# Redesigning a nanobody against a bacterial ferredoxin

The target was a bacterial ferredoxin: MLRQGTGRVADVPSPPPKEPLMHQLSSEMQACIRSCLDCYQHCQHMALTTCLEKGGDHVAPDHFRLMIDCAEACRAAAALMINHSPYHAEFCRLCAQICRDCAASCEELDGMEACVRACRQCAQACEAMAASP

The starting nanobody was: QVQLVETGGGSVQAGDSLTLSCAASERVKGIREVGWYRQVPGKEREPVAALRIAYSRTNYADSVEGRFTISRDNAKNTMYLRMSSLKPEDTAVYYCAAIRSRYSGDATTYWGQGTQVTVSS

The site was a largely helical, acidic patch on the target, with D57, D62, D69, D101, E107, E108 and D110 set around the nonpolar A60, P61, L66 and A104. The binder's CDR1 lay against E108, its CDR2 reached D62, L66 and D101, and its CDR3 sat by D57. We number each chain sequentially, without an antibody scheme.

All the structures and binding effects here were computed, and none was measured at the bench.

## K29→Y

Introduce K29→Y in CDR1, and what we got was a steep decline in predicted binding. The lysine had rested on the target's E108 and formed a salt bridge with D110. With tyrosine, no reliable pose emerged. A bulky, neutral ring was probably a poor substitute for a flexible cation among carboxylates.

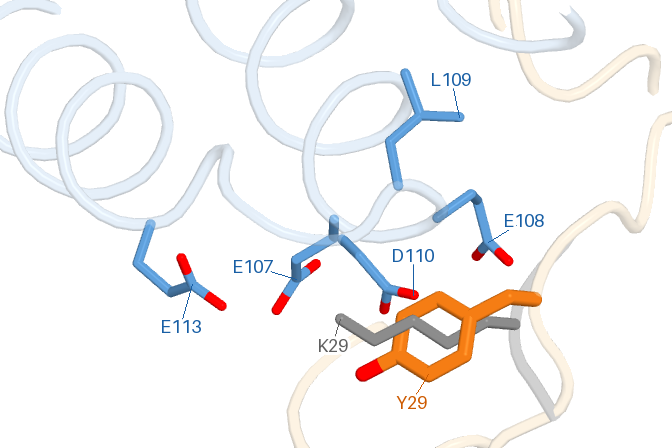
K29→Y on the earlier pose near target E108 and D110, with the old side chain gray, the new one orange and target residues blue. Here and below, any dashes link polar atoms that lie close in one sampled model; the text counts only contacts that most of the models share.

## Y55→P

When the binder took on Y55→P in CDR2, the modelled result was a large loss of binding. The tyrosine had packed against the target's R65 and L66 and hydrogen-bonded to D69 and the L66 backbone. Proline lacks both the reach and the hydroxyl, which may be why the complex became uncertain.

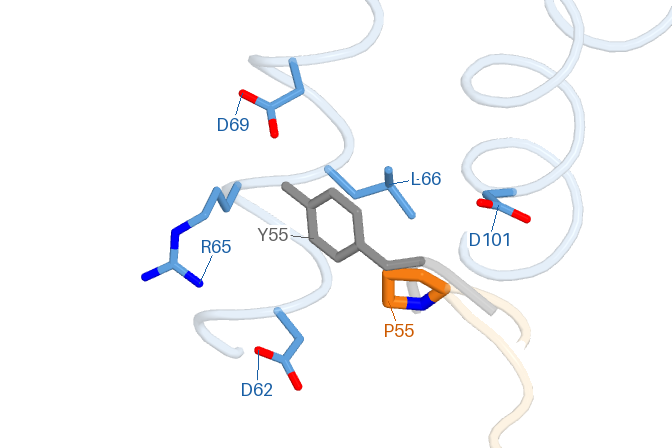
Y55→P beside target R65, L66 and D69.

## K29→R/R32→L/Y103→L

Against the running best, K29→R/R32→L/Y103→L was predicted to leave a far poorer binder, with no dependable placement. Position 29 kept its charge, but CDR1 lost R32, a cation hovering near the target's D57 and D62. CDR3 lost the ring that lay along target G56, D57, A60 and P61. We could not separate these effects.

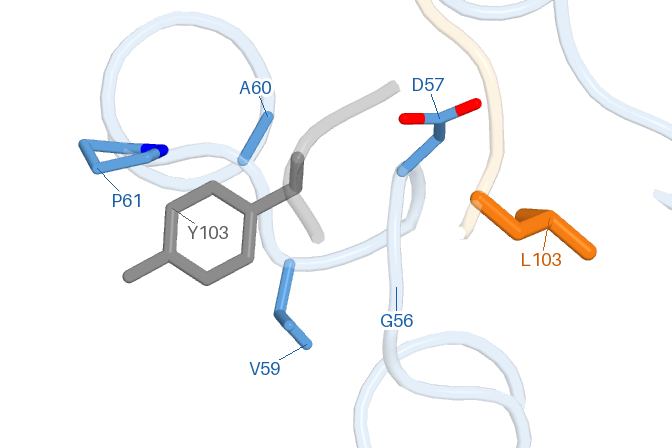
Y103→L on the earlier pose, near target D57, A60 and P61.

## V28→I/G30→R/Y55→W

With V28→I/G30→R/Y55→W, predicted binding dropped sharply. The binder's V28 had only grazed target E108, whereas G30 held it through backbone hydrogen bonds. All three side chains grew, including the one at 55, so crowding could explain the lack of a clear pose.

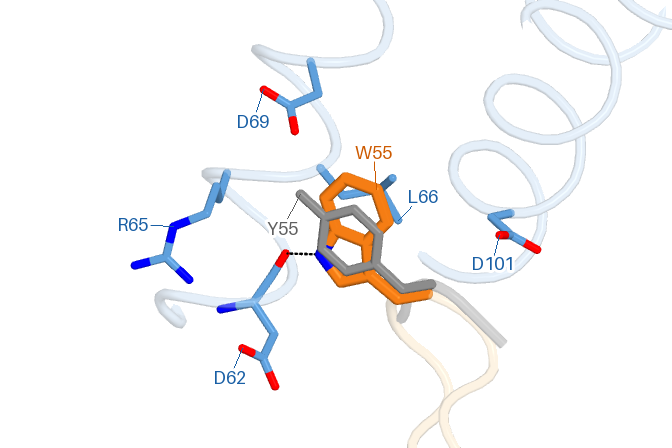
Y55→W beside target R65, L66 and D69.

## Y103→E

Giving the binder Y103→E produced no real change in computed binding, and we kept the tyrosine. Its packing and its backbone hydrogen bond to target D57 gave way to a glutamate that merely brushed G56. Those CDR3 contacts apparently contributed little.

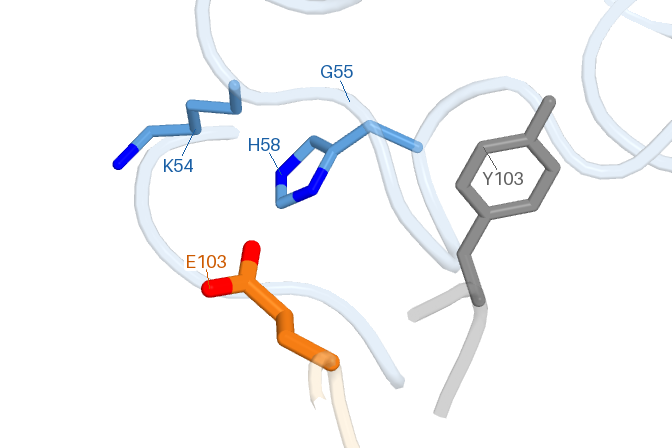
Y103→E near target K54, G55 and H58, with the old binder laid onto the new pose.

## G30→V/S56→D/S101→N

G30→V/S56→D/S101→N was predicted to make a much poorer binder than the running best, and its position was unresolved. Valine put a branched side chain where the CDR1 backbone met target E108. Aspartate replaced the CDR2 serine bonded to target D101, inviting repulsion. The binder's S101, in CDR3, had hardly touched D57. Any of these mutations may have contributed.

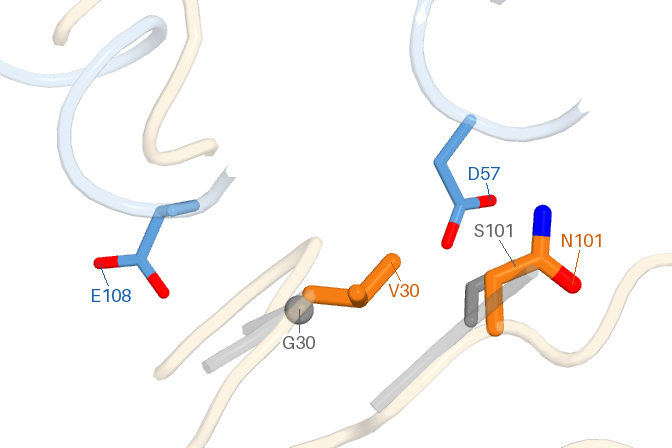
G30→V/S101→N on the earlier pose, near target D57 and E108.

## Y103→Q

Introducing Y103→Q brought essentially no shift in predicted binding. Like glutamate, glutamine only skimmed target G56, while the binder's K29 picked up a salt bridge to E113. Charged or neutral, a polar residue seemed tolerable here, and the starting design stayed in place.

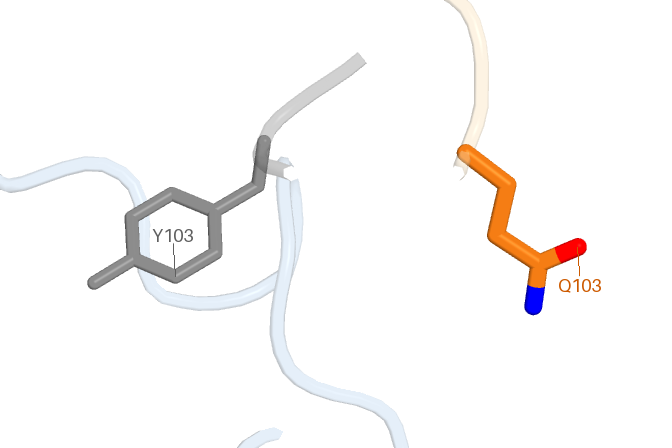
Y103→Q, with the old binder laid onto the new pose and no target residue close enough to draw.

## R27→K

When CDR1 took on R27→K, modelled binding was about unchanged. Arginine had paired with target E108 and hydrogen-bonded to the E107 backbone. Lysine instead packed against E107 and formed a salt bridge with it. One acidic partner seemed as good as the other, and we retained arginine.

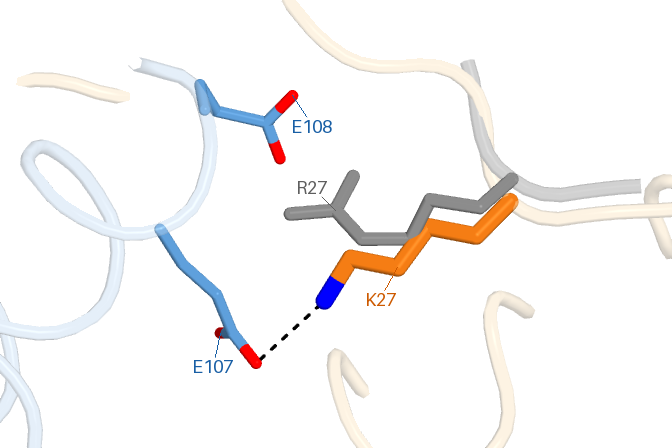
R27→K beside target E107 and E108.

## G30→H

Against the running best, G30→H was predicted to leave a better binder. Histidine kept the backbone-to-backbone hydrogen bond with target E108, and it also packed on and hydrogen-bonded to D57. Nearby, the binder's K29 gained a bond to the E107 backbone. The gain plausibly came from tying both sides of the site together through one residue. This design became the running best.

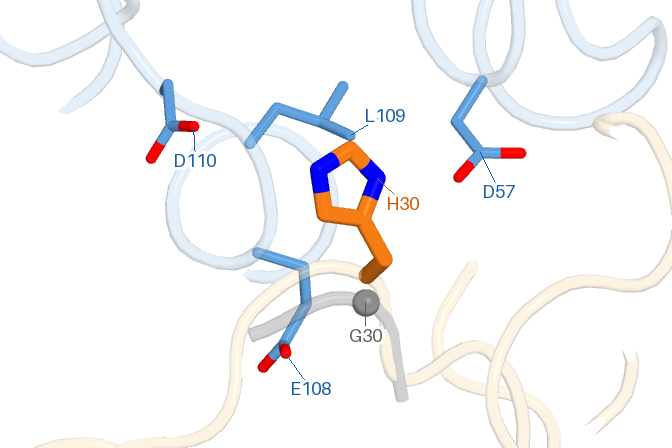
G30→H with target D57, E108 and D110.

## H30→N

Introduce H30→N, and predicted binding fell steeply, with no convincing pose. Asparagine can hydrogen-bond too, but it is smaller and lacks the ring that lay on target D57. Losing that contact could not be the whole explanation, since glycine had managed without it.

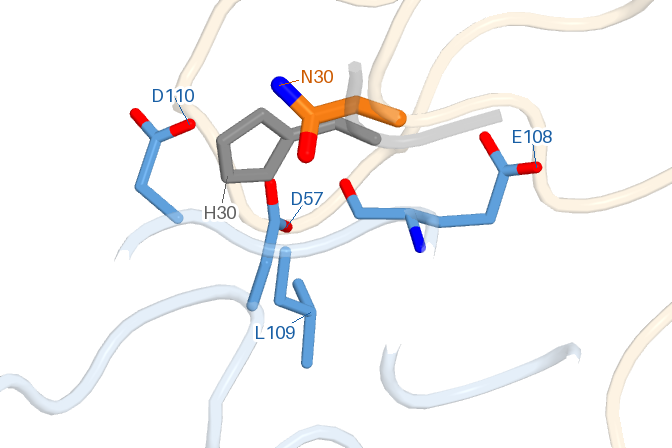
H30→N with target D57, E108 and D110.

## I31→L/S56→I/Y103→F

With I31→L/S56→I/Y103→F, the computed result was a large loss of binding and an uncertain complex. The binder's I31 had bonded to target E108 through its backbone, and phenylalanine preserved the ring that packed on G56, A60 and P61. Isoleucine at 56 removed the hydroxyl facing target D101, a reasonable suspect that this design did not isolate.

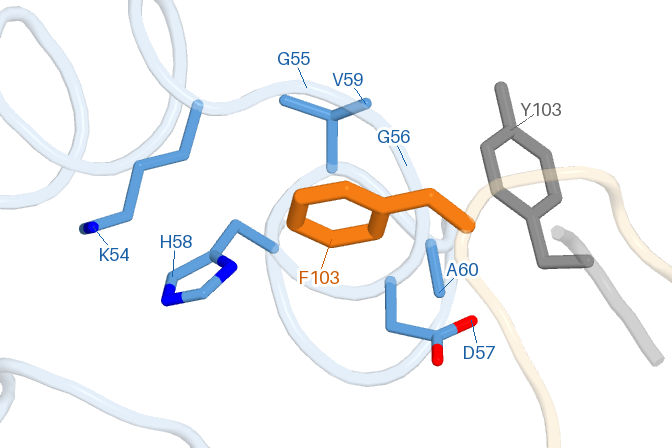
Y103→F on the earlier pose, near target G56, D57 and A60.

## Y55→P/Y103→F/S104→D

Beside the running best, Y55→P/Y103→F/S104→D was predicted to bind far more poorly, and it found no settled pose. The binder's S104 had no lasting target contact, and position 103 stayed aromatic. Proline again removed the tyrosine that engaged target L66 and D69, a mutation that had been damaging alone and was probably sufficient here.

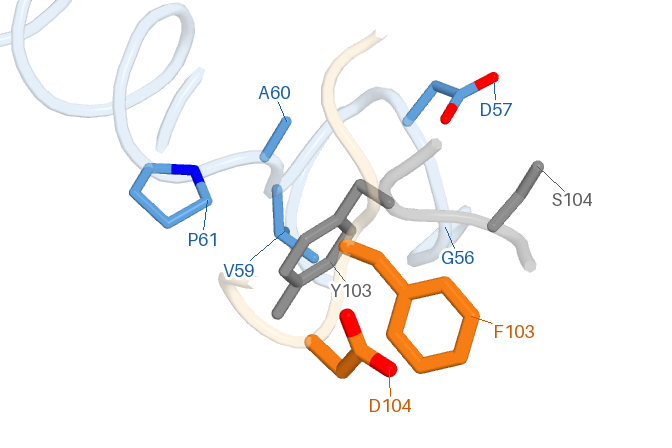
Y103→F/S104→D near target D57, A60 and P61.

## S56→R

Introducing S56→R gave a severe decline in predicted binding. Serine had hydrogen-bonded to target D101, and on charge alone arginine might have suited that partner. Yet no trustworthy pose formed. Together with the designs carrying aspartate or isoleucine here, this suggested little room for anything larger than serine.

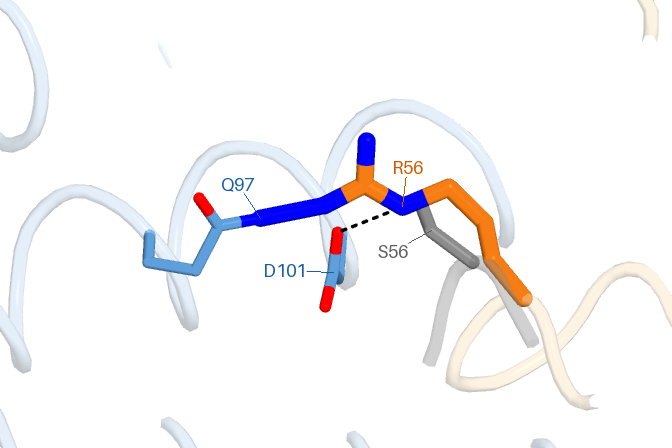
S56→R near target Q97 and D101.

## Y103→V

When the binder took on Y103→V, computed binding scarcely moved. Valine packed on target G56, D57 and A60, where tyrosine had covered G56, A60 and P61. The ring again looked dispensable, but without a gain the running best stood.

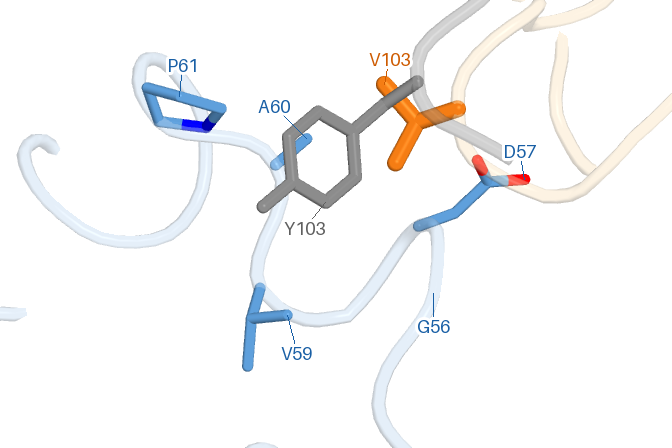
Y103→V against target G56, D57, A60 and P61.

## A54→G

Against the running best, A54→G in CDR2 was predicted to make a better binder. Alanine had packed on target D62, while glycine only brushed L66, D101 and S105. The binder's Y55 now packed on D62, K29 regained its salt bridge to D110, and H30 added a backbone hydrogen bond to E108, although S56 lost its bond to D101. Removing a methyl group may have let the loops settle more closely. We carried glycine forward.

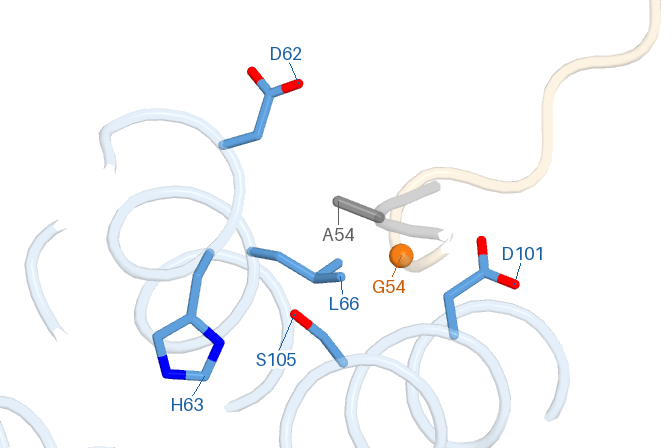
A54→G among target D62, L66, D101 and S105.

## K29→R/I31→V/A107→P

With K29→R/I31→V/A107→P, predicted binding improved, and all three mutations entered the running best. Arginine kept the links to target D110 and the E107 backbone but lost the packing on E108. Valine kept the backbone bond to E108. The binder's position 107, in CDR3, made no steady contact before or after, and its Y103 slipped off target G56. The contacts did not explain the gain.

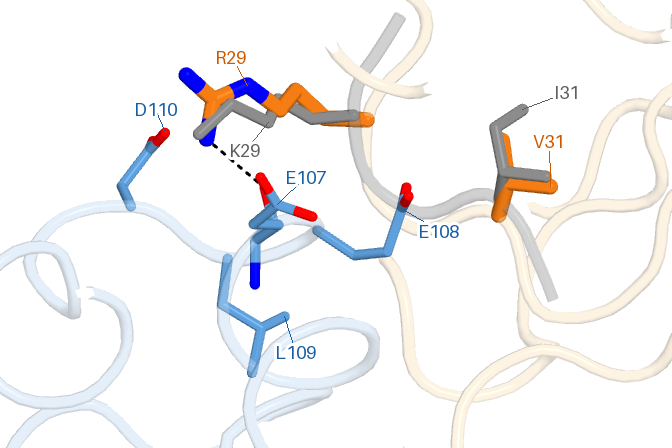
K29→R/I31→V beside target E107, E108 and D110.

## V31→I

When the binder reverted through V31→I, the modelled result was a loss of binding, so valine stayed. Both residues made the same backbone hydrogen bond to target E108. This comparison showed a preference for valine in this background, perhaps because the smaller side chain fitted better within CDR1.

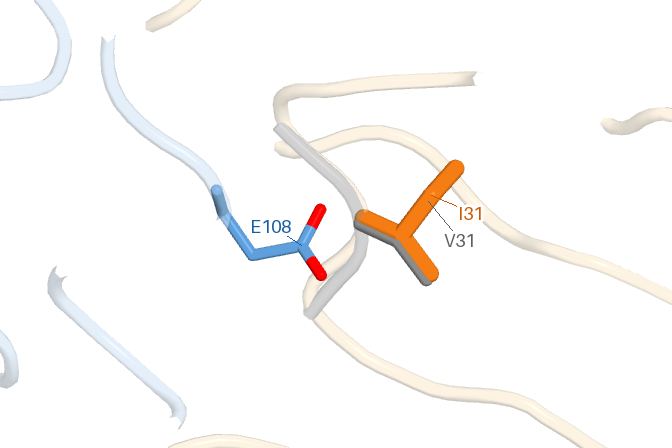
V31→I beside target E108.

## Y55→W

Against the running best, Y55→W was predicted to leave a far poorer binder, with no credible pose. Tyrosine had packed on target D62, R65 and L66 and hydrogen-bonded to D69 and the L66 backbone. Tryptophan is broader and has no hydroxyl, so being aromatic was apparently not enough.

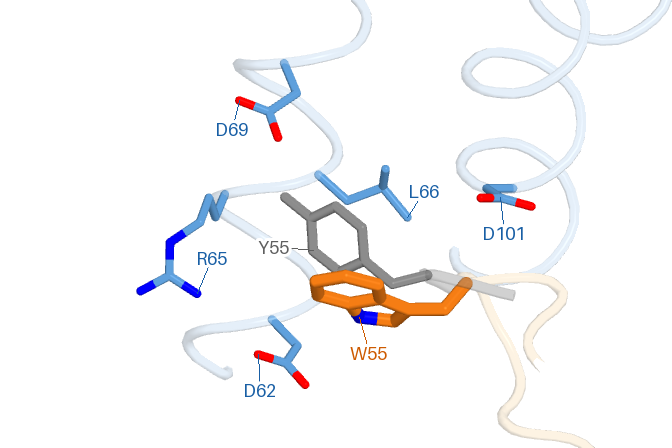
Y55→W on the earlier pose, near target D62, R65, L66 and D69.

## The resulting design and the target's preferences

The best design overall carried K29→R/G30→H/I31→V/A54→G/A107→P: QVQLVETGGGSVQAGDSLTLSCAASERVRHVREVGWYRQVPGKEREPVAALRIGYSRTNYADSVEGRFTISRDNAKNTMYLRMSSLKPEDTAVYYCAAIRSRYSGDPTTYWGQGTQVTVSS

It was predicted to bind far better than the starting nanobody, with moderate confidence in the modelled interface.

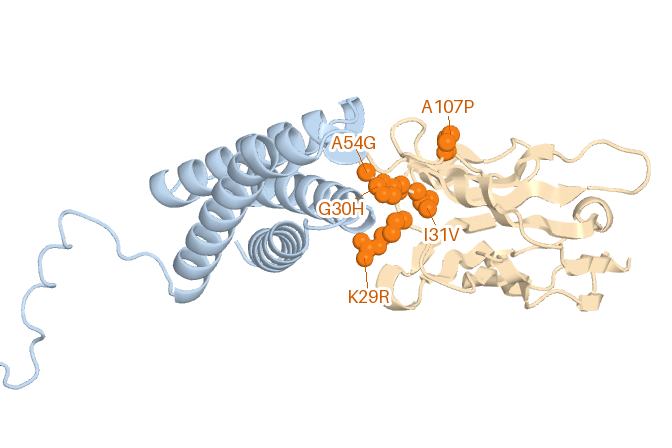
The whole final complex, target pale blue and binder pale orange, with side chains that differ from the start as orange spheres.

The predictions favored a positively charged CDR1 against this acidic surface. That meant arginine or lysine at binder position 27 near target E107, and a cation at 29 for D110. Histidine at 30 reached D57, while the backbone there and at a compact V31 held E108. The binder's R32, R52 and R72 formed salt bridges with D57, D62 and E108 respectively, though none was tested alone.

In CDR2, the predictions favored tyrosine at 55 against target R65, L66 and D69, flanked by small residues: glycine at 54 and serine at 56. In CDR3, position 103 accepted glutamate, glutamine or valine with little effect.

They argued against tyrosine at 29, asparagine at 30, proline or tryptophan at 55, and arginine at 56. Even on so acidic a target, added positive charge appeared to suit only places with room for it.